Tuning a minibinder against the bacterial TnpV protein

The surface this binder covers on TnpV has two parts: a helical stretch where leucine and methionine lie among charged side chains, and a neighbouring patch of strands and loop.

The target sequence, possibly one domain of the protein: MGKDKLEEIIVENGIIYRLAEDGCYYPQLSLEQKTDYTIGKYGIMRGEYMMKYRRHEYLKMLMDGTWNQYLHGVNEECHREVELAVKRIMEKEGVTEQLKKENPMEWVRRANGIKARVEEAIVNDLLQFNIFH

The starting binder, 63 residues in three helices: SLWDEMRDMLFKGAGDADSDDEGKAAFLRVDAEFKAKHGSPEAKAVRQELAFLVEKILGPLNQ

Predicted starting complex, target first:
């Protein structure tokens, strides 16, 4: 009953399909990505933001095959920024190797708190200030 | 291929777009140019396929 309404062309996940004479859809055009990285948590967050709020930029990256590479780059840069900030703050707040030897539970508590604060700040910047263009 | 040509035209034409509406306008300009250059049924199919993608991502083209 819905067969009379079959679309000649459909788009699924960036792939353009055309209805063939045998009644099956076949991919006609593929928006192949130049890379196939597994995208980490920060890359996923940026991707969700861009698909909602930066749709024309998302389209451009799909068209030139750089979407996967872009998200991977954002994720890696974000991890690097977190690592550097955590290291700097740990030094400033006295969360050192000496503390780790003398009071390992306090070291862990402080290190975890610092990482949580840093990650919160970095995630906020990803959503508000477009640090990774 | 005709797909590669139209895709490249859209990528270049939408490079200055700062919004979804500018992206749609860029597509409409590229579509008119491609239509003027290519009149074959194959070219028409390519235009339709790209239009479907643009509408899926940016929303309806007719306003």
């Amino acid at each position: 009953m819905g067969k009379d309404k079959l679309e000649e062309i459909i788009v699924e996940n960036g792939i353009i399909y055309r209805l063939a004479e045998d009644g099956c859809y076949y991919p006609q055009l593929s928006l192949e990505q130049k890379t196939d990285y597994t995208i980490g948590k920060y890359g996923i967050m940026r991707g969700e933001y861009m698909m909602k709020y930066r749709r024309h930029e998302y389209l451009k990256m799909l068209m030139d095959g750089t979407w996967n590479q872009y998200l991977h780059g954002v994720n890696e840069e974000c991890h690097r920024e977190v690592e550097l900030a955590v290291k700097r703050i740990m030094e400033k707040e006295g969360v050192t190797e000496q503390l780790k030897k003398e009071n390992p539970m306090e070291w862990v508590r402080r290190a975890n708190g610092i990482k949580a604060r840093v990650e919160e700040a970095i995630v906020n910047d990803l959503l508000q200030f477009n640090i990774f263009h | 291929s005709l797909w590669d040509e139209m895709r490249d035209m859209l990528f270049k034409g939408a490079g200055d777009a700062d919004s979804d509406d500018e992206g749609k306008a860029a597509f409409l300009r590229v579509d008119a140019e491609f239509k003027a250059k290519h009149g074959s049924p194959e070219a028409k199919a390519v235009r339709q396929e790209l239009a479907f993608l643009v509408e899926k991502i940016l929303g309806p083209l007719n306003q």

Every structure and outcome here comes from computer prediction, and none from a laboratory measurement. Each step makes one or two swaps in the binder and is compared with the running best, initially the starting design.

Step 1. Binder W3, in helix 1, rests on target L29 and L31, while A45, in helix 3, has no steady contact. If you try W3→Y and A45→K, what do you anticipate?

Result: Essentially no predicted change, so neither is kept. Y3 only grazes target L29 and K45 finds no partner. Binder E49 loses its salt bridge to target R18, and binder L50 its packing on target M63, apparently at little cost.

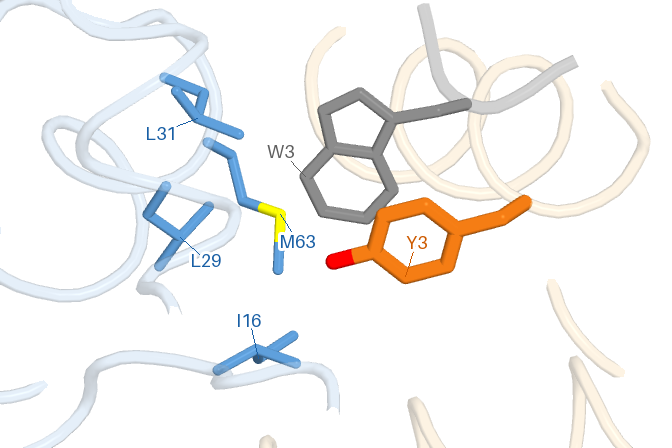
W3→Y near target L29 and L31, with the old side chain gray, the new one orange and target residues blue. In every panel, a dashed line is a polar contact in that particular model; the text follows the consensus of the predictions, so the two can differ.

Step 2. L10, in helix 1, brushes target M63, and G23, in helix 2, has no steady contact. What happens if we go with L10→I and G23→Y?

Result: Predicted binding improves, and both swaps carry forward. I10 settles against target M63, Y23 covers target H56, L59 and K60, and binder D20 trades packing on target R55 for a hydrogen bond to H56. The ring plausibly fills space that glycine leaves empty, though either swap may contribute.

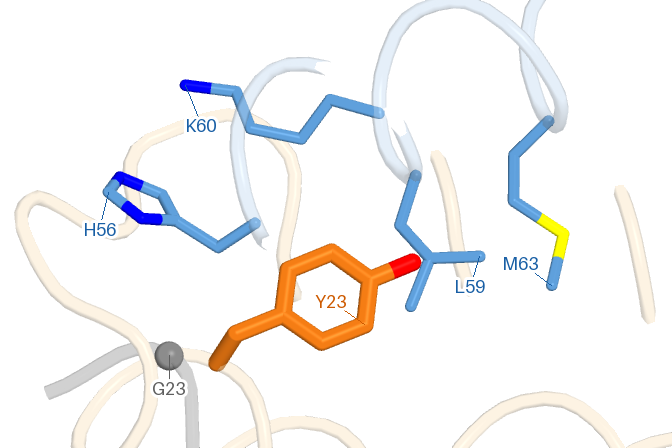
G23→Y beside target H56, L59, K60 and M63.

Step 3. I57, in helix 3, lies against target R55, Y58 and L59, with a backbone hydrogen bond to R55. How does I57→W alter recognition?

Result: Modelled recognition worsens. W57 reaches target M51 and keeps Y58 and L59 but leaves R55, which also loses its salt bridge with binder D20. The indole may be too bulky here.

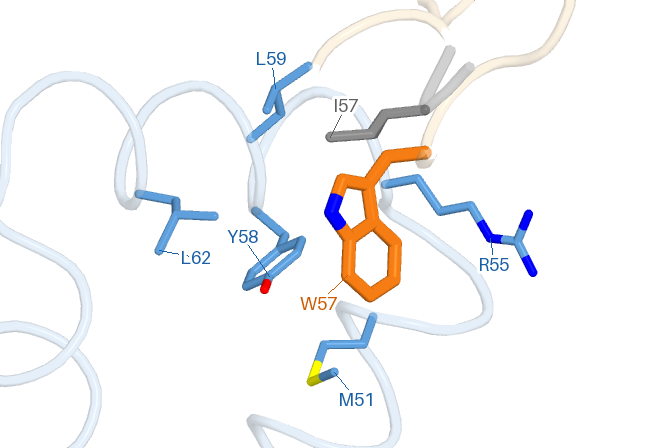
I57→W among target M51, R55, Y58 and L59.

Step 4. A14, in helix 1, grazes target K60, and L50, in helix 3, sits on target M63. Is A14→L with L50→F favourable or unfavourable?

Result: Unfavourable, by prediction. Both larger side chains keep the same partners, so the contacts do not explain the decline.

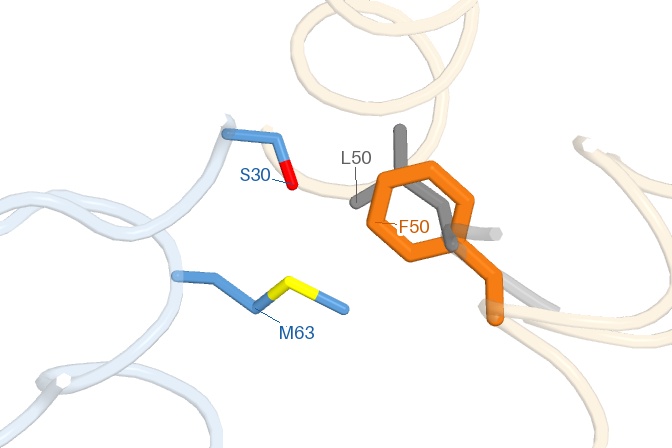
L50→F near target S30 and M63.

Step 5. In helix 3, I57 and L58 together cover target R55, H56, Y58 and L59. Where does a variant with I57→T and L58→E stand relative to the running best?

Result: Far behind in predicted binding, with no reliable placement on the target. Polar and charged side chains probably make poor substitutes for the hydrocarbon covering target L59.

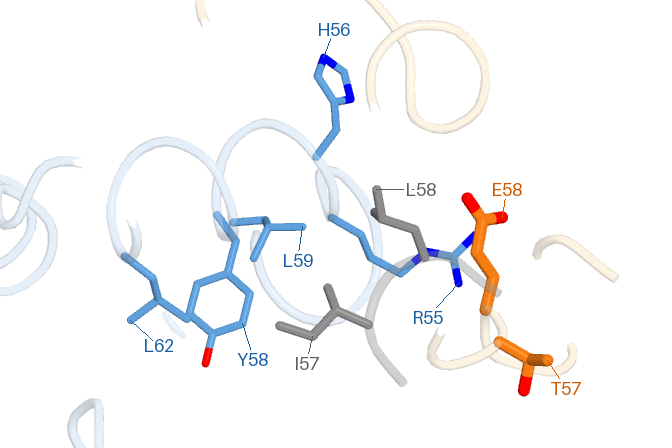
I57→T and L58→E, laid onto the earlier design's pose, near target R55, H56, Y58 and L59.

Step 6. D20, in helix 2, forms a salt bridge with target R55 and hydrogen bonds to the backbone and side chain of target H56. Binder L50 rests on target M63. What would you expect from D20→V and L50→V?

Result: A decline in predicted binding. V20 only skims target H56, and V50 only skims target L29 and M63. Valine lacks aspartate's polar group and leucine's reach, and either loss could matter.

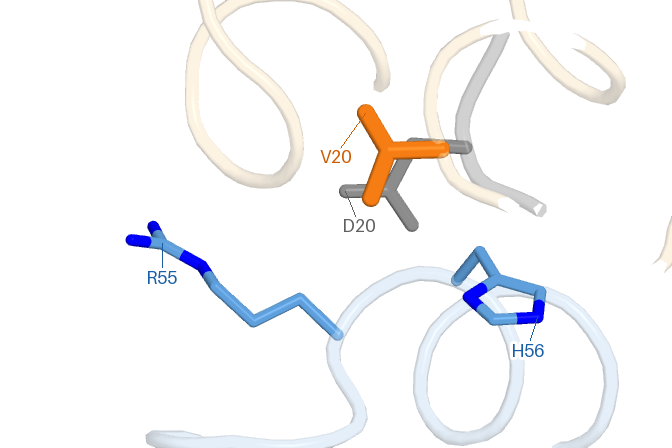
D20→V beside target R55 and H56.

Step 7. D18, in a binder loop, lightly touches target H56, while L58 presses on target R55, H56 and L59. What happens with D18→T and L58→W?

Result: Computed binding gets much weaker, and no dependable pose emerges. Crowding by tryptophan is a likely cause, although the loop swap may share the blame.

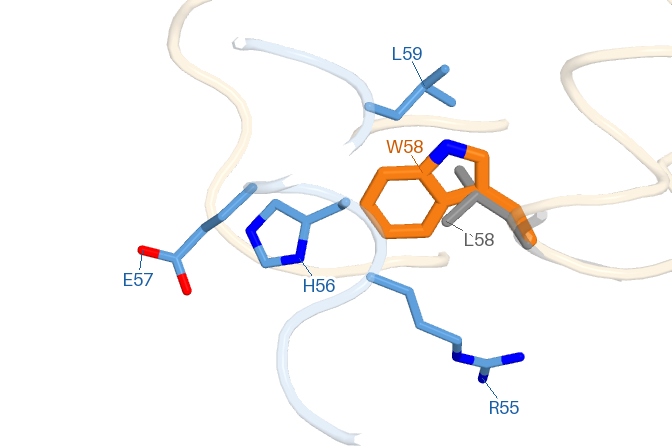
L58→W, laid onto the earlier design's pose, near target R55, H56 and L59.

Step 8. Binder D20 pairs its charge with target R55 and hydrogen bonds to target H56. How does D20→N alone alter recognition?

Result: Predicted recognition worsens. N20 keeps both hydrogen bonds but loses the salt bridge. Since asparagine is nearly the same size and neutral, the negative charge appears useful.

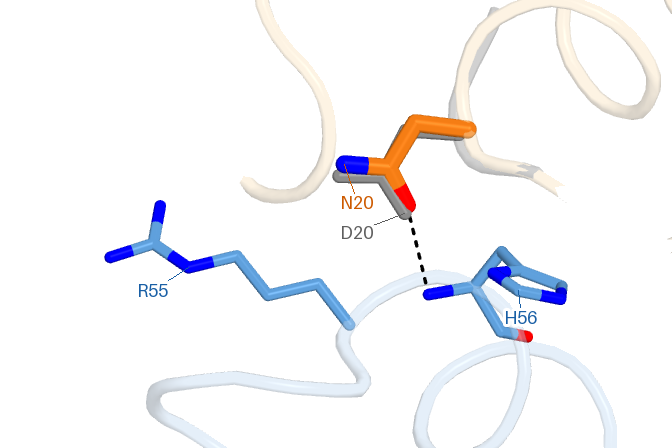
D20→N beside target R55 and H56.

Step 9. In helix 3, F52 leans on target I9, and L58 on target R55, H56 and L59. Are F52→Y and L58→F together favourable or unfavourable?

Result: Unfavourable in the model. The binder shifts, Y52 has no steady contact, F58 misses target L59, and binder D20 loses a hydrogen bond to target H56. One or both new rings may fit the original pose poorly.

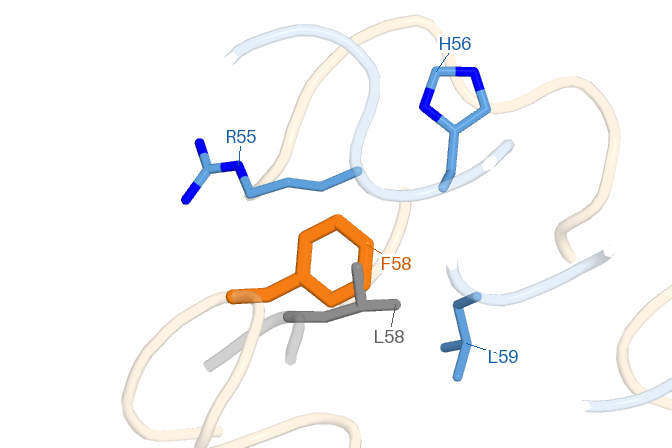
L58→F with target R55, H56 and L59.

Step 10. E49, in helix 3, forms a salt bridge with target R18 and touches target L29, while L58 covers target R55, H56 and L59. Where does E49→Q with L58→F stand?

Result: Behind the running best, as computed. Q49 keeps target L29 but loses the bridge. F58 retains all three partners, yet binder D20 again loses a hydrogen bond to target H56. That recurring loss hints that phenylalanine disturbs its surroundings.

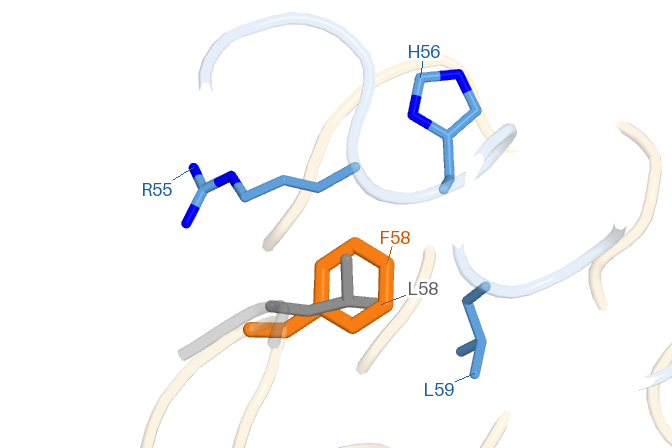
L58→F near target R55, H56 and L59.

Step 11. L53, in helix 3, spans target I16 and L59, and binder L58 lies on the target's helical stretch. If you try L53→M and L58→D, what do you anticipate?

Result: A large predicted decline, with no trustworthy pose. Burying aspartate's charge against target L59 would probably be costly, and methionine's effect cannot be separated out.

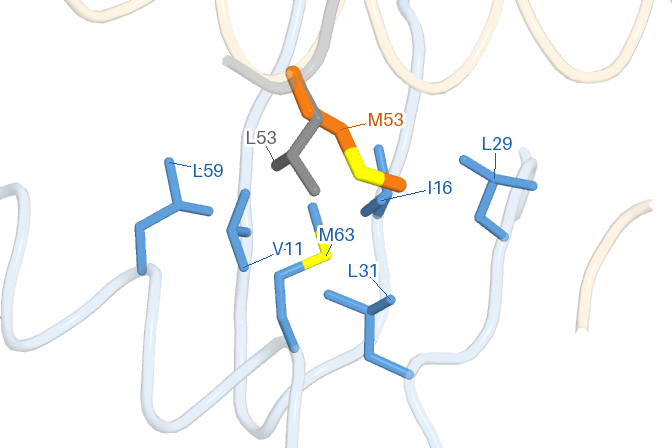
L53→M, laid onto the earlier design's pose, near target I16, L29, L31 and L59.

Step 12. Binder E49 meets target R18 and L29, and binder L58 meets target R55, H56 and L59. What happens if we choose E49→D and L58→K?

Result: Predicted binding gets far weaker, and the binder cannot be placed with confidence. Lysine would bring positive charge close to target R55, while the shorter aspartate might not reach target R18.

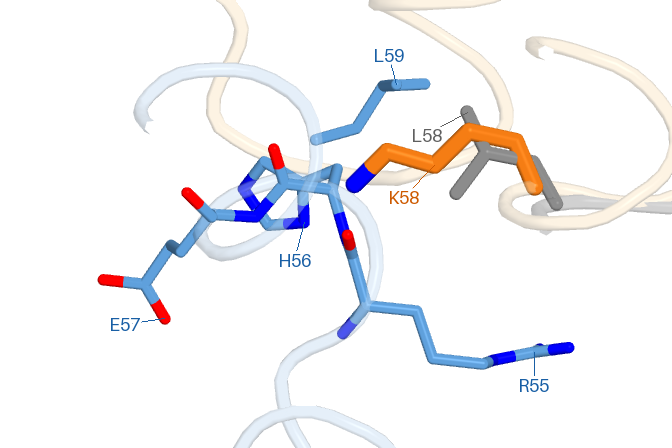
L58→K, laid onto the earlier design's pose, near target R55, H56 and L59.

Step 13. F11, in helix 1, rests on target D64, and F52, in helix 3, on target I9. How do F11→I and F52→A alter recognition?

Result: Modelled recognition improves greatly, and both swaps join the running best. I11 contacts target M63 as well as D64, A52 just brushes target I9 and R18, and binder K56 gains a hydrogen bond to the backbone of target I9. Shedding bulky rings may let the helices seat better, but neither swap can take sole credit.

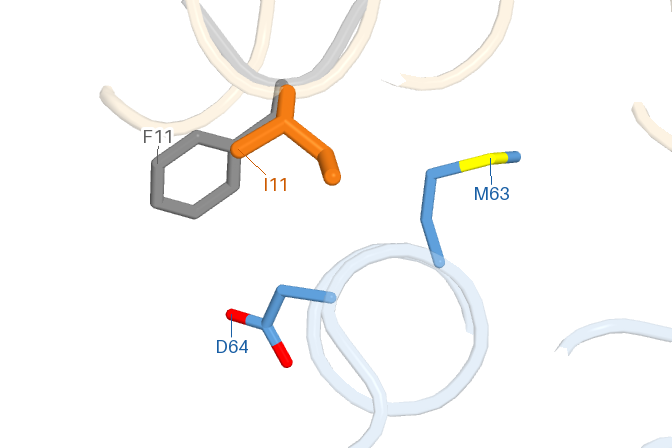
F11→I beside target M63 and D64.

Step 14. Binder A52 now makes only glancing contact with target I9 and R18. Is A52→L favourable or unfavourable?

Result: Neither; it looks neutral in the prediction, and alanine stays. Leucine touches the same residues just as lightly, so its extra carbons seem to add nothing.

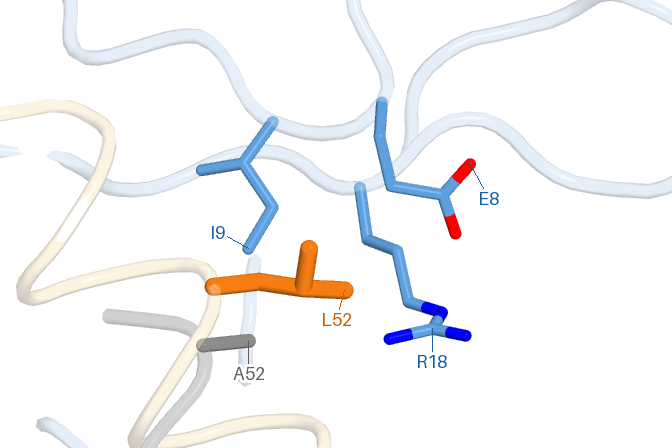
A52→L near target E8, I9 and R18.

Step 15. W3, in helix 1, now lies along target L29, S30 and L31 and hydrogen bonds to the S30 backbone. Where does W3→P stand relative to the running best?

Result: Ahead in predicted binding, so proline is kept. P3 contacts only target L29, but packing appears elsewhere: binder R7 on target E32, binder E49 on target Q28, and binder L50 on target L29. Proline is often tolerated in a helix's first turn, and it may make room in a way that the still bulky tyrosine of step 1 does not.

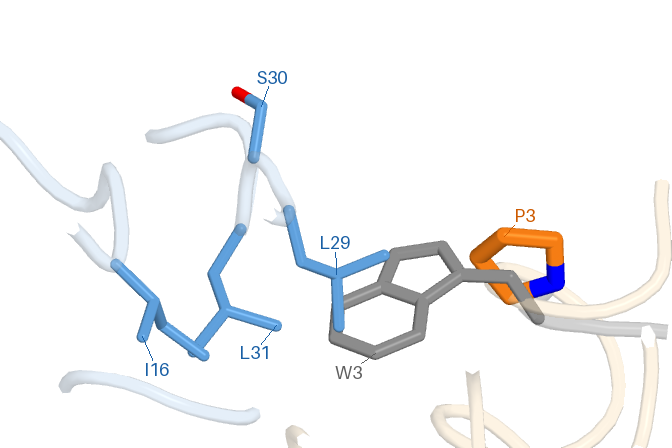
W3→P near target L29, S30 and L31.

Step 16. Y23, in helix 2, covers target H56, L59 and K60. Binder E49 bridges to target R18 and touches Q28 and L29. What would you expect from Y23→D and E49→W?

Result: A steep predicted decline, leaving no credible pose. Losing the aromatic cover over the target helix is a plausible cause, as is tryptophan crowding the strands.

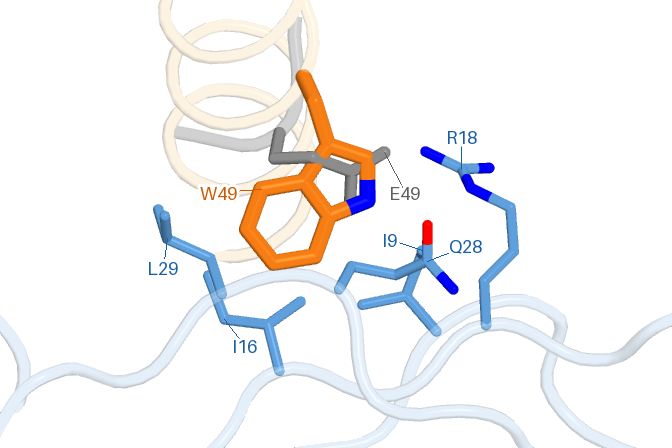
E49→W, laid onto the earlier design's pose, near target R18, Q28 and L29.

Step 17. A17, in a binder loop, makes a backbone hydrogen bond to target K60, and E49 engages target R18, Q28 and L29. What happens with A17→V and E49→A?

Result: Predicted binding is roughly unchanged, and neither swap is kept. V17 preserves the backbone bond, while A49 retains only target L29. The salt bridge seems dispensable, unless valine offsets its loss.

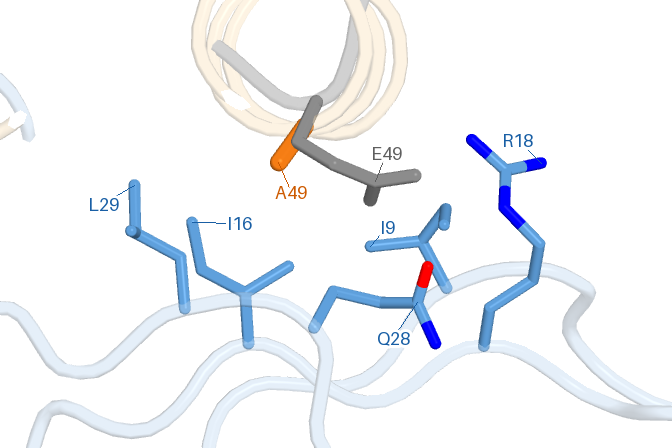
E49→A near target R18, Q28 and L29.

The overall best is the design from step 15, which carries W3→P, L10→I, F11→I, G23→Y and F52→A. Its modelled interface is confident, and it is predicted to bind far better than the start.

Its sequence: SLPDEMRDMIIKGAGDADSDDEYKAAFLRVDAEFKAKHGSPEAKAVRQELAALVEKILGPLNQ

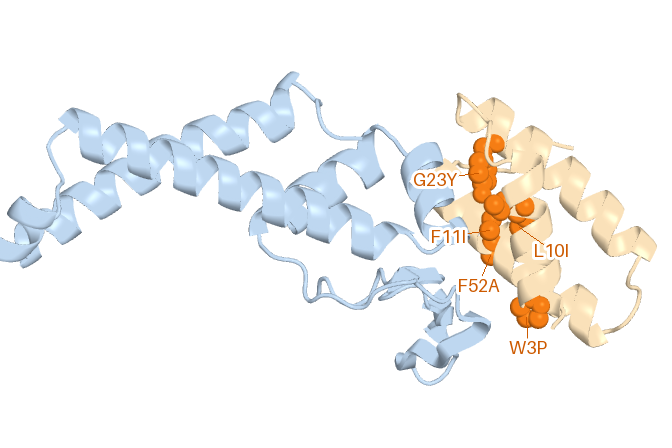
The whole final complex, target pale blue and binder pale orange, with side chains that differ from the start as orange spheres.

Against this target, the predictions favour medium-sized aliphatic side chains over the helical stretch: binder I10, I11 and L50 around target M63, and binder L53, V54, I57 and L58 around target L59. They also favour designs with tyrosine at binder position 23, across target H56, L59 and K60, and aspartate at position 20, hydrogen bonded to target H56. Aspartate outranks asparagine there, although its salt bridge to target R55 is absent from the final model.

Facing the strands, compact residues suffice at binder positions 3 and 52, with leucine also tolerated at 52. Binder K56 reaches target E7 and the I9 backbone, while the charge at binder position 49 looks optional. The predictions argue against tryptophan at position 57 and, most consistently, against charged or aromatic residues at 58: every such variant falls behind, though each also carries a second swap.